# Fitting a nanobody to a Bacillus DUF2187 protein

How can one binder satisfy both a helical patch, where greasy and charged side chains lie together, and a strand whose backbone offers hydrogen bonds? This is the problem posed by our target, a DUF2187 domain-containing protein from Bacillus. Every structure and binding effect here is computed, with nothing measured.

The target sequence: MERTISTIKQGDYVQFPHRKDSSLKLTGYVVNILTNTIVVDISEMILSGKYKDIDTRQVVKHGRYKKVRVRKNKAS

The starting nanobody: EVQLVESGGGLVQPGGSLTLSCAASGFTFSSSAMAWYRQAPGKKRELVAGIISDDYTHYMDSVKGRFTISRDNAKNSVYLQMNSLRAEDTAVYYCATLSLLSSSLTVVIVEIFWGQGTLVTVSS

This is the structural model for those sequences.
Amino acid sequence: MERTISTIKQGDYVQFPHRKDSSLKLTGYVVNILTNTIVVDISEMILSGKYKDIDTRQVVKHGRYKKVRVRKNKAS
Amino acid sequence: EVQLVESGGGLVQPGGSLTLSCAASGFTFSSSAMAWYRQAPGKKRELVAGIISDDYTHYMDSVKGRFTISRDNAKNSVYLQMNSLRAEDTAVYYCATLSLLSSSLTVVIVEIFWGQGTLVTVSS
Repeated sequence: MERTISTIKQGDYVQFPHRKDSSLKLTGYVVNILTNTIVVDISEMILSGKYKDIDTRQVVKHGRYKKVRVRKNKAS
Repeated sequence: EVQLVESGGGLVQPGGSLTLSCAASGFTFSSSAMAWYRQAPGKKRELVAGIISDDYTHYMDSVKGRFTISRDNAKNSVYLQMNSLRAEDTAVYYCATLSLLSSSLTVVIVEIFWGQGTLVTVSS
């Protein structure tokens, strides 16, 4: 059965499991799209959640992430 | 209401320097992560630098060694010192504050507030 895969583009936000702890989900934005993987920048999550010892750039295989919504607001 | 007001942008020659400032109000500044983003014409907005309340800073690769983010909690202000400026640094720069609103990892909400931006043009 072939999975339905959403079109992914730079700047999209994705969620994917941490490589060594699948109960921990990481969230970030796509900075590069490669043949078999995407590169995701998770700095916003790290900054907002005080996470330590996690690389800000993560390489994720296609099929291992899903697109997610990020709430963004303009300040007045 | 969250208010973020950027200043310090302008026209500068390659190799020059600028200091950007951001005055913040309407939230607990000292406990909030702060960041600078930039957006060049035709390009996606990108995180330039970030700072949290305990000596943790982050820089995009292309600005490491040239840009320095700092904060002054007494003045509710964050700064970006930009040295050795290059044409590719030309962009609108946005001050931002970030928070993680959801404890659930099935729906993750990263709330980002940003100001109106300040234009930096690096040109001969």

Numbering is sequential along each chain and follows no antibody scheme. Initially, binder Ile112 and Trp114 pair their backbones with the target's C-terminal strand, while CDR1, CDR2 and part of CDR3 meet the helix around target Leu47. Each mutant is compared with the parent sequence, meaning the best design so far.

## CDR3 between sheet and helix

Problem: Binder Ile109 only grazes target Arg71. What does I109P do?

Solution: It is predicted to strengthen binding and enters the parent sequence. Pro109 rests against target Tyr13 and Thr27. Nearby loop residues gain hydrogen bonds to target Lys25 and Lys50, although binder His58 loses one to target Ser43. Proline restricts the backbone and may hold CDR3 in a shape that suits the sheet.

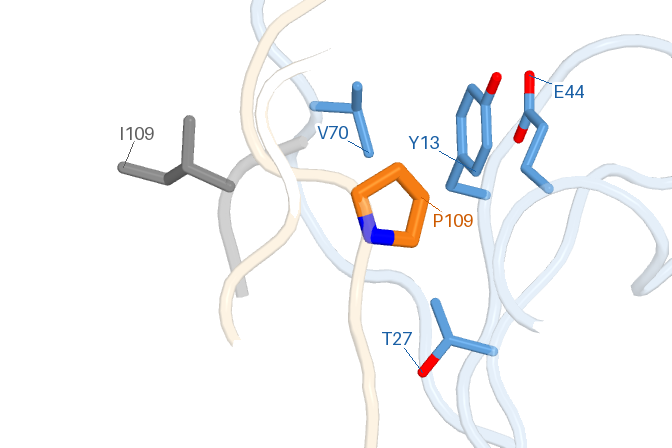
I109P, with the old side chain (gray) overlaid on the new pose, the new one orange, and target Tyr13, Thr27, Glu44 and Val70 blue. Dashes in these pictures mark polar contacts in a single prediction; the text counts only contacts that most of the models share.

Problem: Binder Ser99 makes no lasting contact with the target. How does S99H fare?

Solution: Predicted affinity falls sharply, so serine stays. No reliable bound arrangement emerges, leaving no contacts to explain the result; perhaps histidine disturbs the loop's own fold.

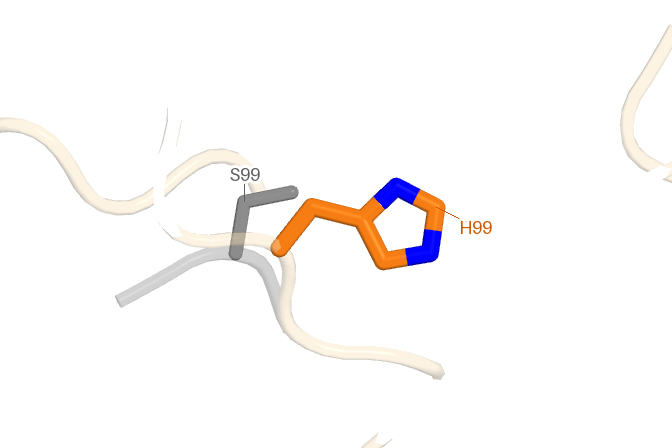
S99H overlaid on the parent's pose, with no target residue near enough to draw.

Problem: Binder Pro109 lies against target Tyr13 and Thr27. What happens with an aromatic ring, in P109Y?

Solution: The swap is expected to hurt badly, and proline is kept. The mutant cannot be placed with confidence, possibly because tyrosine adds bulk while releasing the backbone restraint.

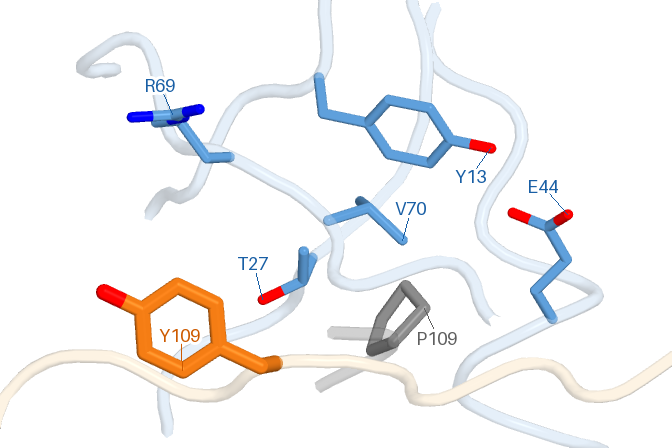
P109Y beside target Tyr13, Thr27, Glu44, Arg69 and Val70.

Problem: Binder Val107 nestles among target Met45, Ser48, Lys50 and Tyr51, with a backbone hydrogen bond to the last. What does the extra carbon of V107L change?

Solution: The mutant is inferior by the score and is set aside. Of those partners, leucine keeps only Ser48. Despite new packing elsewhere, neighbouring hydrogen bonds to target Lys25 and Lys50 disappear, suggesting that the loop shifts unfavorably in this parent.

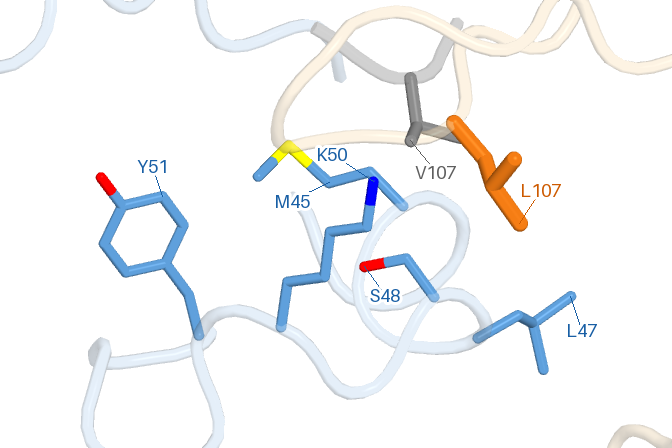
V107L among target Met45, Leu47, Ser48, Lys50 and Tyr51.

Problem: Suppose the same valine, between target Met45 and Tyr51, becomes polar. Where does V107N lead?

Solution: Binding is predicted to weaken greatly, and valine remains. No convincing complex forms in the model. Burying an amide among these side chains probably costs more in lost hydration than it repays.

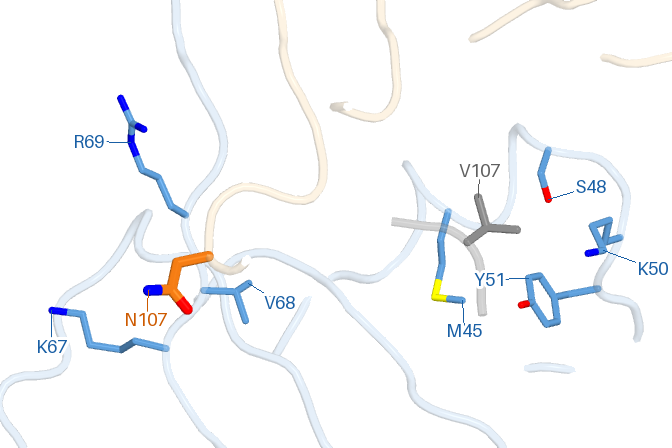
V107N overlaid on the parent's pose, near target Met45, Ser48, Lys50 and Tyr51.

## CDR1 and CDR2 at the helix

Problem: Binder Ile52, in CDR2, leans on target Leu47 and Ser48. How does the broader surface of I52W compare?

Solution: It is far inferior by the score and is dropped. Its placement is uncertain, but the rigid indole may be too large to sit against the helix.

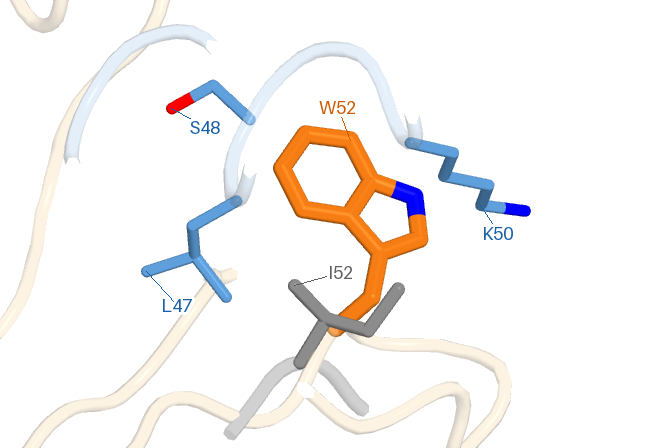
I52W with target Leu47, Ser48 and Lys50.

Problem: In the current parent, Ala33 of CDR1 has no steady target partner. What follows from A33I?

Solution: Predicted affinity rises, and the swap is carried forward. Ile33 reaches target Leu47, while binder Tyr56 and His58 let go of that leucine and Val107 loses its hydrogen bond to target Tyr51. The longer nonpolar side chain plausibly covers the leucine well enough to outweigh those losses.

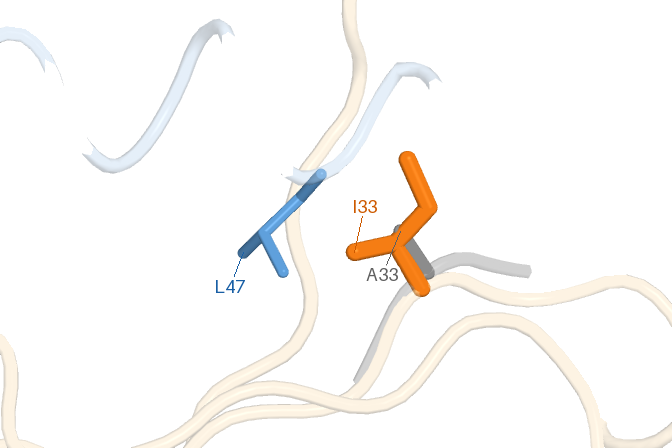
A33I next to target Leu47.

Problem: Binder Ile52 now touches target Leu47, while Ser104 in CDR3 brushes target Lys50. What should we expect of I52N/S104Q?

Solution: The pair is expected to help, and both swaps join the parent sequence. Asn52 hydrogen-bonds to the backbone of target Leu47, whereas Gln104 finds no stable contact. Binder His58 returns to that leucine and also bonds to target Thr56. The amide at 52 looks like the useful change, but neither swap is tested alone.

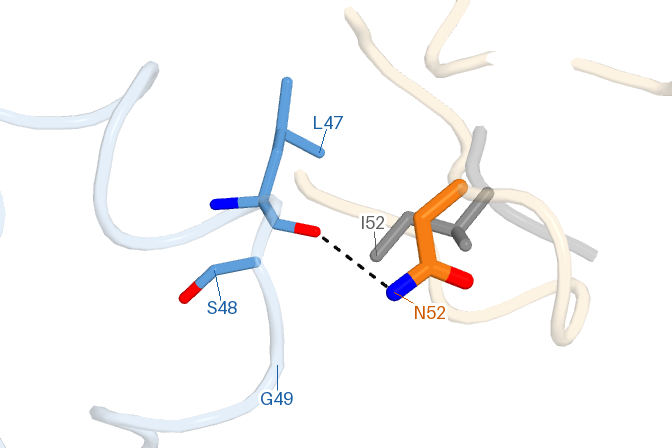
I52N beside target Leu47, Ser48 and Gly49.

## Across the sheet and helix faces

Problem: Binder Pro109 now contacts target Tyr13, Thr27 and Glu44. How does the similarly sized valine of P109V perform?

Solution: It is predicted to weaken binding, so proline stays. Valine touches target Tyr13 and Val70 but leaves Thr27 and Glu44, even as CDR3 gains backbone hydrogen bonds. Proline's ring shape seems to matter beyond its size.

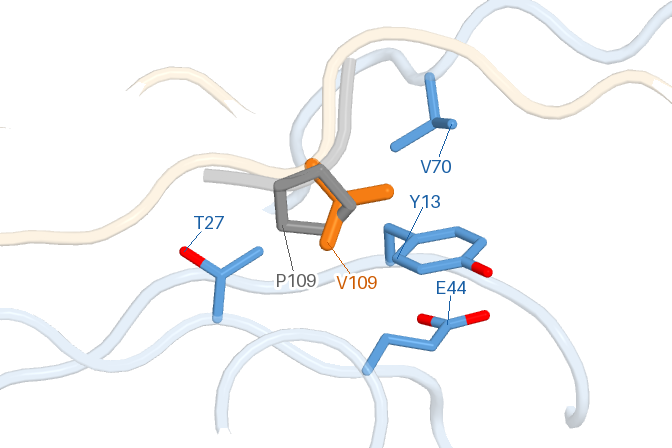
P109V with target Tyr13, Thr27, Glu44 and Val70.

Problem: Binder Asn52 bonds to the backbone of target Leu47, and binder Ser102 skims target Lys50. Which way does N52M/S102Y move things?

Solution: Predicted affinity falls, and neither swap is kept. Met52 lies against target Leu47 and Ser48, and Tyr102 also meets Ser48. Hydrogen bonds from binder positions 52 and 58 vanish. The added packing may not repay them, although either swap could be responsible.

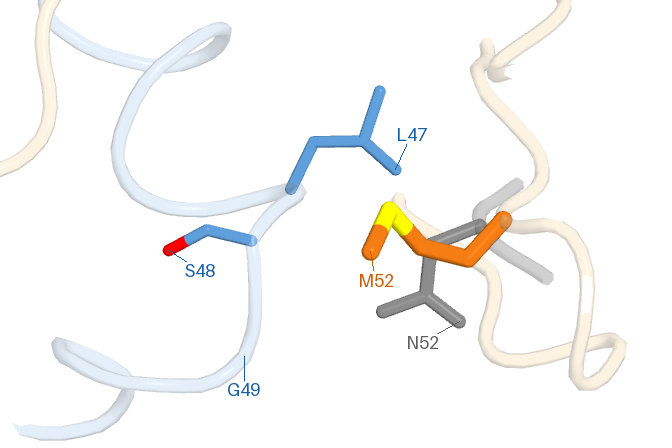
N52M near target Leu47, Ser48 and Gly49.

Problem: Gly50 in the binder's CDR2 scarcely reaches target Leu47. What if G50L gives it a side chain?

Solution: A large loss of binding is predicted, so glycine is retained. With no dependable pose, we can only suspect that leucine crowds the space the helix needs.

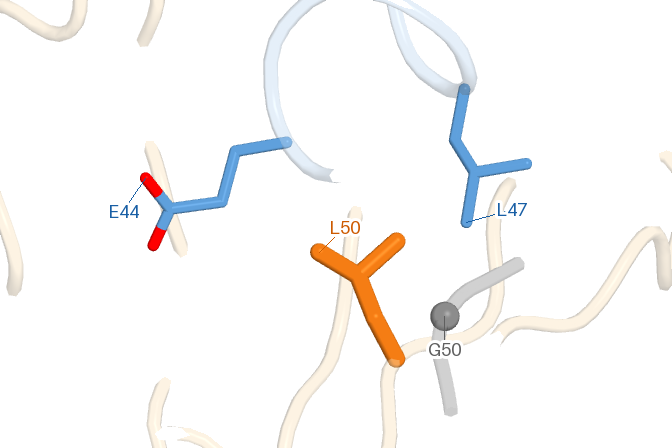
G50L with target Glu44 and Leu47.

Problem: Binder His58 touches target Ser43 and Leu47 and bonds to Thr56; binder Leu100 rests on target Ser48. What comes of H58S/L100F?

Solution: This mutant is expected to hurt severely and is discarded. Ser58 retains only target Leu47, while Phe100 shifts onto target Glu44 and Met45. Losing histidine's reach is a plausible cause, but the phenylalanine's effect cannot be separated from it.

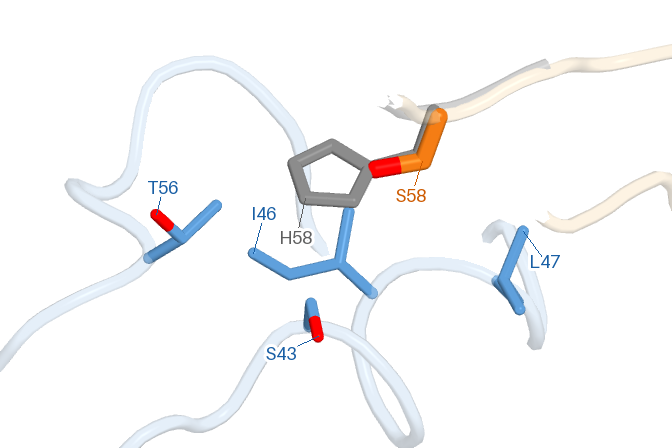
H58S among target Ser43, Ile46, Leu47 and Thr56.

## Nonpolar contacts in CDR3 and CDR1

Problem: Binder Val107 still sits among target Met45, Ser48, Lys50 and Tyr51. What does V107L do now that the parent carries A33I/I52N/S104Q?

Solution: Predicted affinity is about unchanged, and valine stays. Leucine contacts target Ser48 and Lys50 and makes a backbone hydrogen bond to Tyr51. Earlier, this swap lost that bond, so its cost apparently depends on the surrounding sequence.

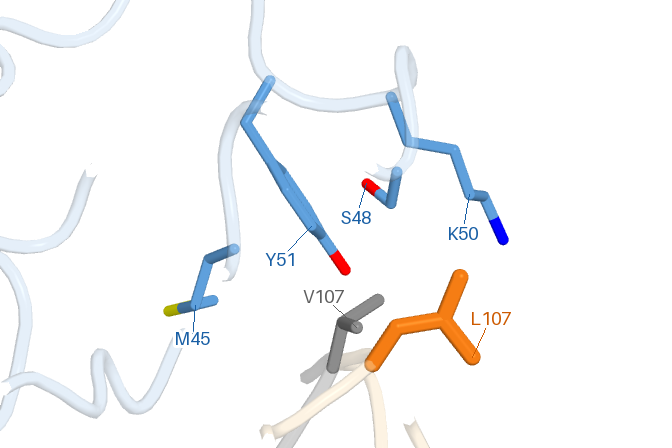
V107L beside target Met45, Ser48, Lys50 and Tyr51.

Problem: Near that same valine, binder Leu105 lightly brushes target Ser23, Leu24, Lys25 and Tyr51. What about L105P/V107Y?

Solution: The mutant is roughly level by the score, leaving the parent in place. Pro105 remains peripheral, while Tyr107 meets target Ser48, Lys50 and Tyr51, with a backbone hydrogen bond to the last. Position 107 seems able to accept a large ring, at least alongside this proline.

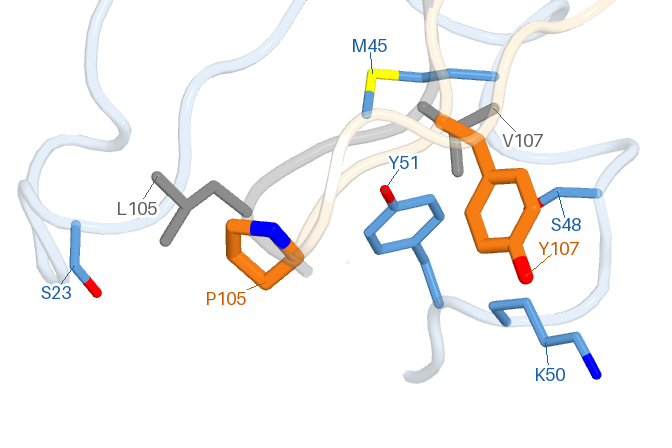
L105P/V107Y with target Ser23, Met45, Ser48, Lys50 and Tyr51.

Problem: Binder Ile33 presses against target Leu47. Does moving its branch point, through I33L, matter?

Solution: Modelled binding hardly changes, and isoleucine is kept. Leucine touches the same residue, suggesting that nonpolar reach counts for more than exact branching.

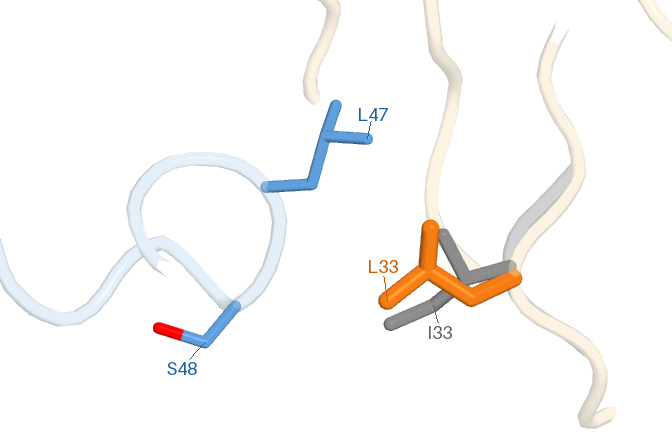
I33L near target Leu47 and Ser48.

Problem: Binder Pro109 spans target Tyr13, Thr27 and Glu44. What does a longer chain bring in P109L?

Solution: Predicted affinity drops steeply, and the parent stands. Leucine keeps target Tyr13 and Glu44 but trades Thr27 for Val70, and binder Tyr56, His58 and Trp114 each lose a contact. Replacing the compact ring may alter how the whole binder sits.

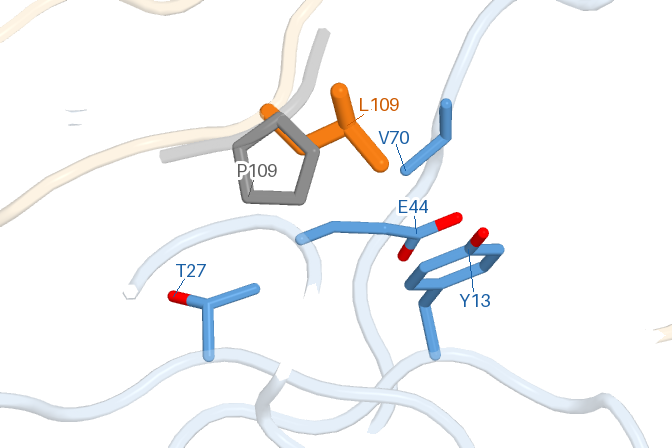
P109L beside target Tyr13, Thr27, Glu44 and Val70.

## The whole interface

The best design carries A33I/I52N/S104Q/I109P. Its interface is confidently modelled, and it is predicted to bind far better than the start.

Its sequence: EVQLVESGGGLVQPGGSLTLSCAASGFTFSSSIMAWYRQAPGKKRELVAGINSDDYTHYMDSVKGRFTISRDNAKNSVYLQMNSLRAEDTAVYYCATLSLLSSQLTVVPVEIFWGQGTLVTVSS

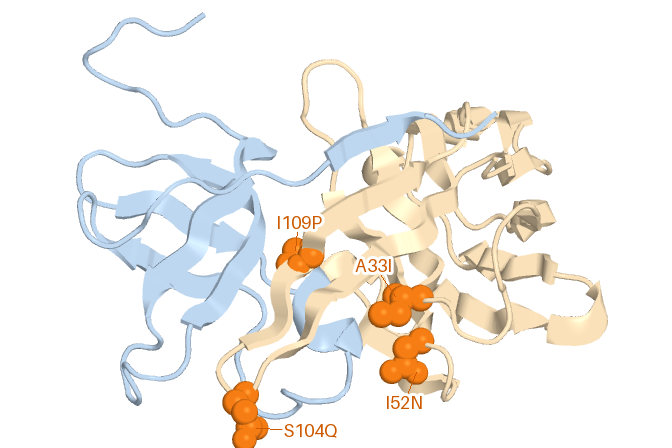
The final complex, with the target pale blue, the binder pale orange and side chains that differ from the start as orange spheres.

What does this target want? Along its C-terminal strand, the favored design pairs backbones through binder Val110, Ile112 and Trp114, with a salt bridge from binder Glu111 to target Arg71. These positions are never varied, so their side-chain preferences remain open.

Around target Leu47, the predictions favor isoleucine or leucine at binder position 33 and glycine at 50. They also favor the hydrogen-bonding Asn52 and His58, though that evidence comes from paired swaps. In CDR3, they favor proline at 109, against target Tyr13 and Thr27, and a largely nonpolar residue at 107, where nothing tried surpasses valine.

They disfavor leucine at binder position 50, tryptophan at 52, histidine at 99, asparagine at 107 and every tested alternative to Pro109. Overall, the predictions favor nonpolar cover for the helix, polar groups where they find partners, and a loop shaped to lie against the sheet.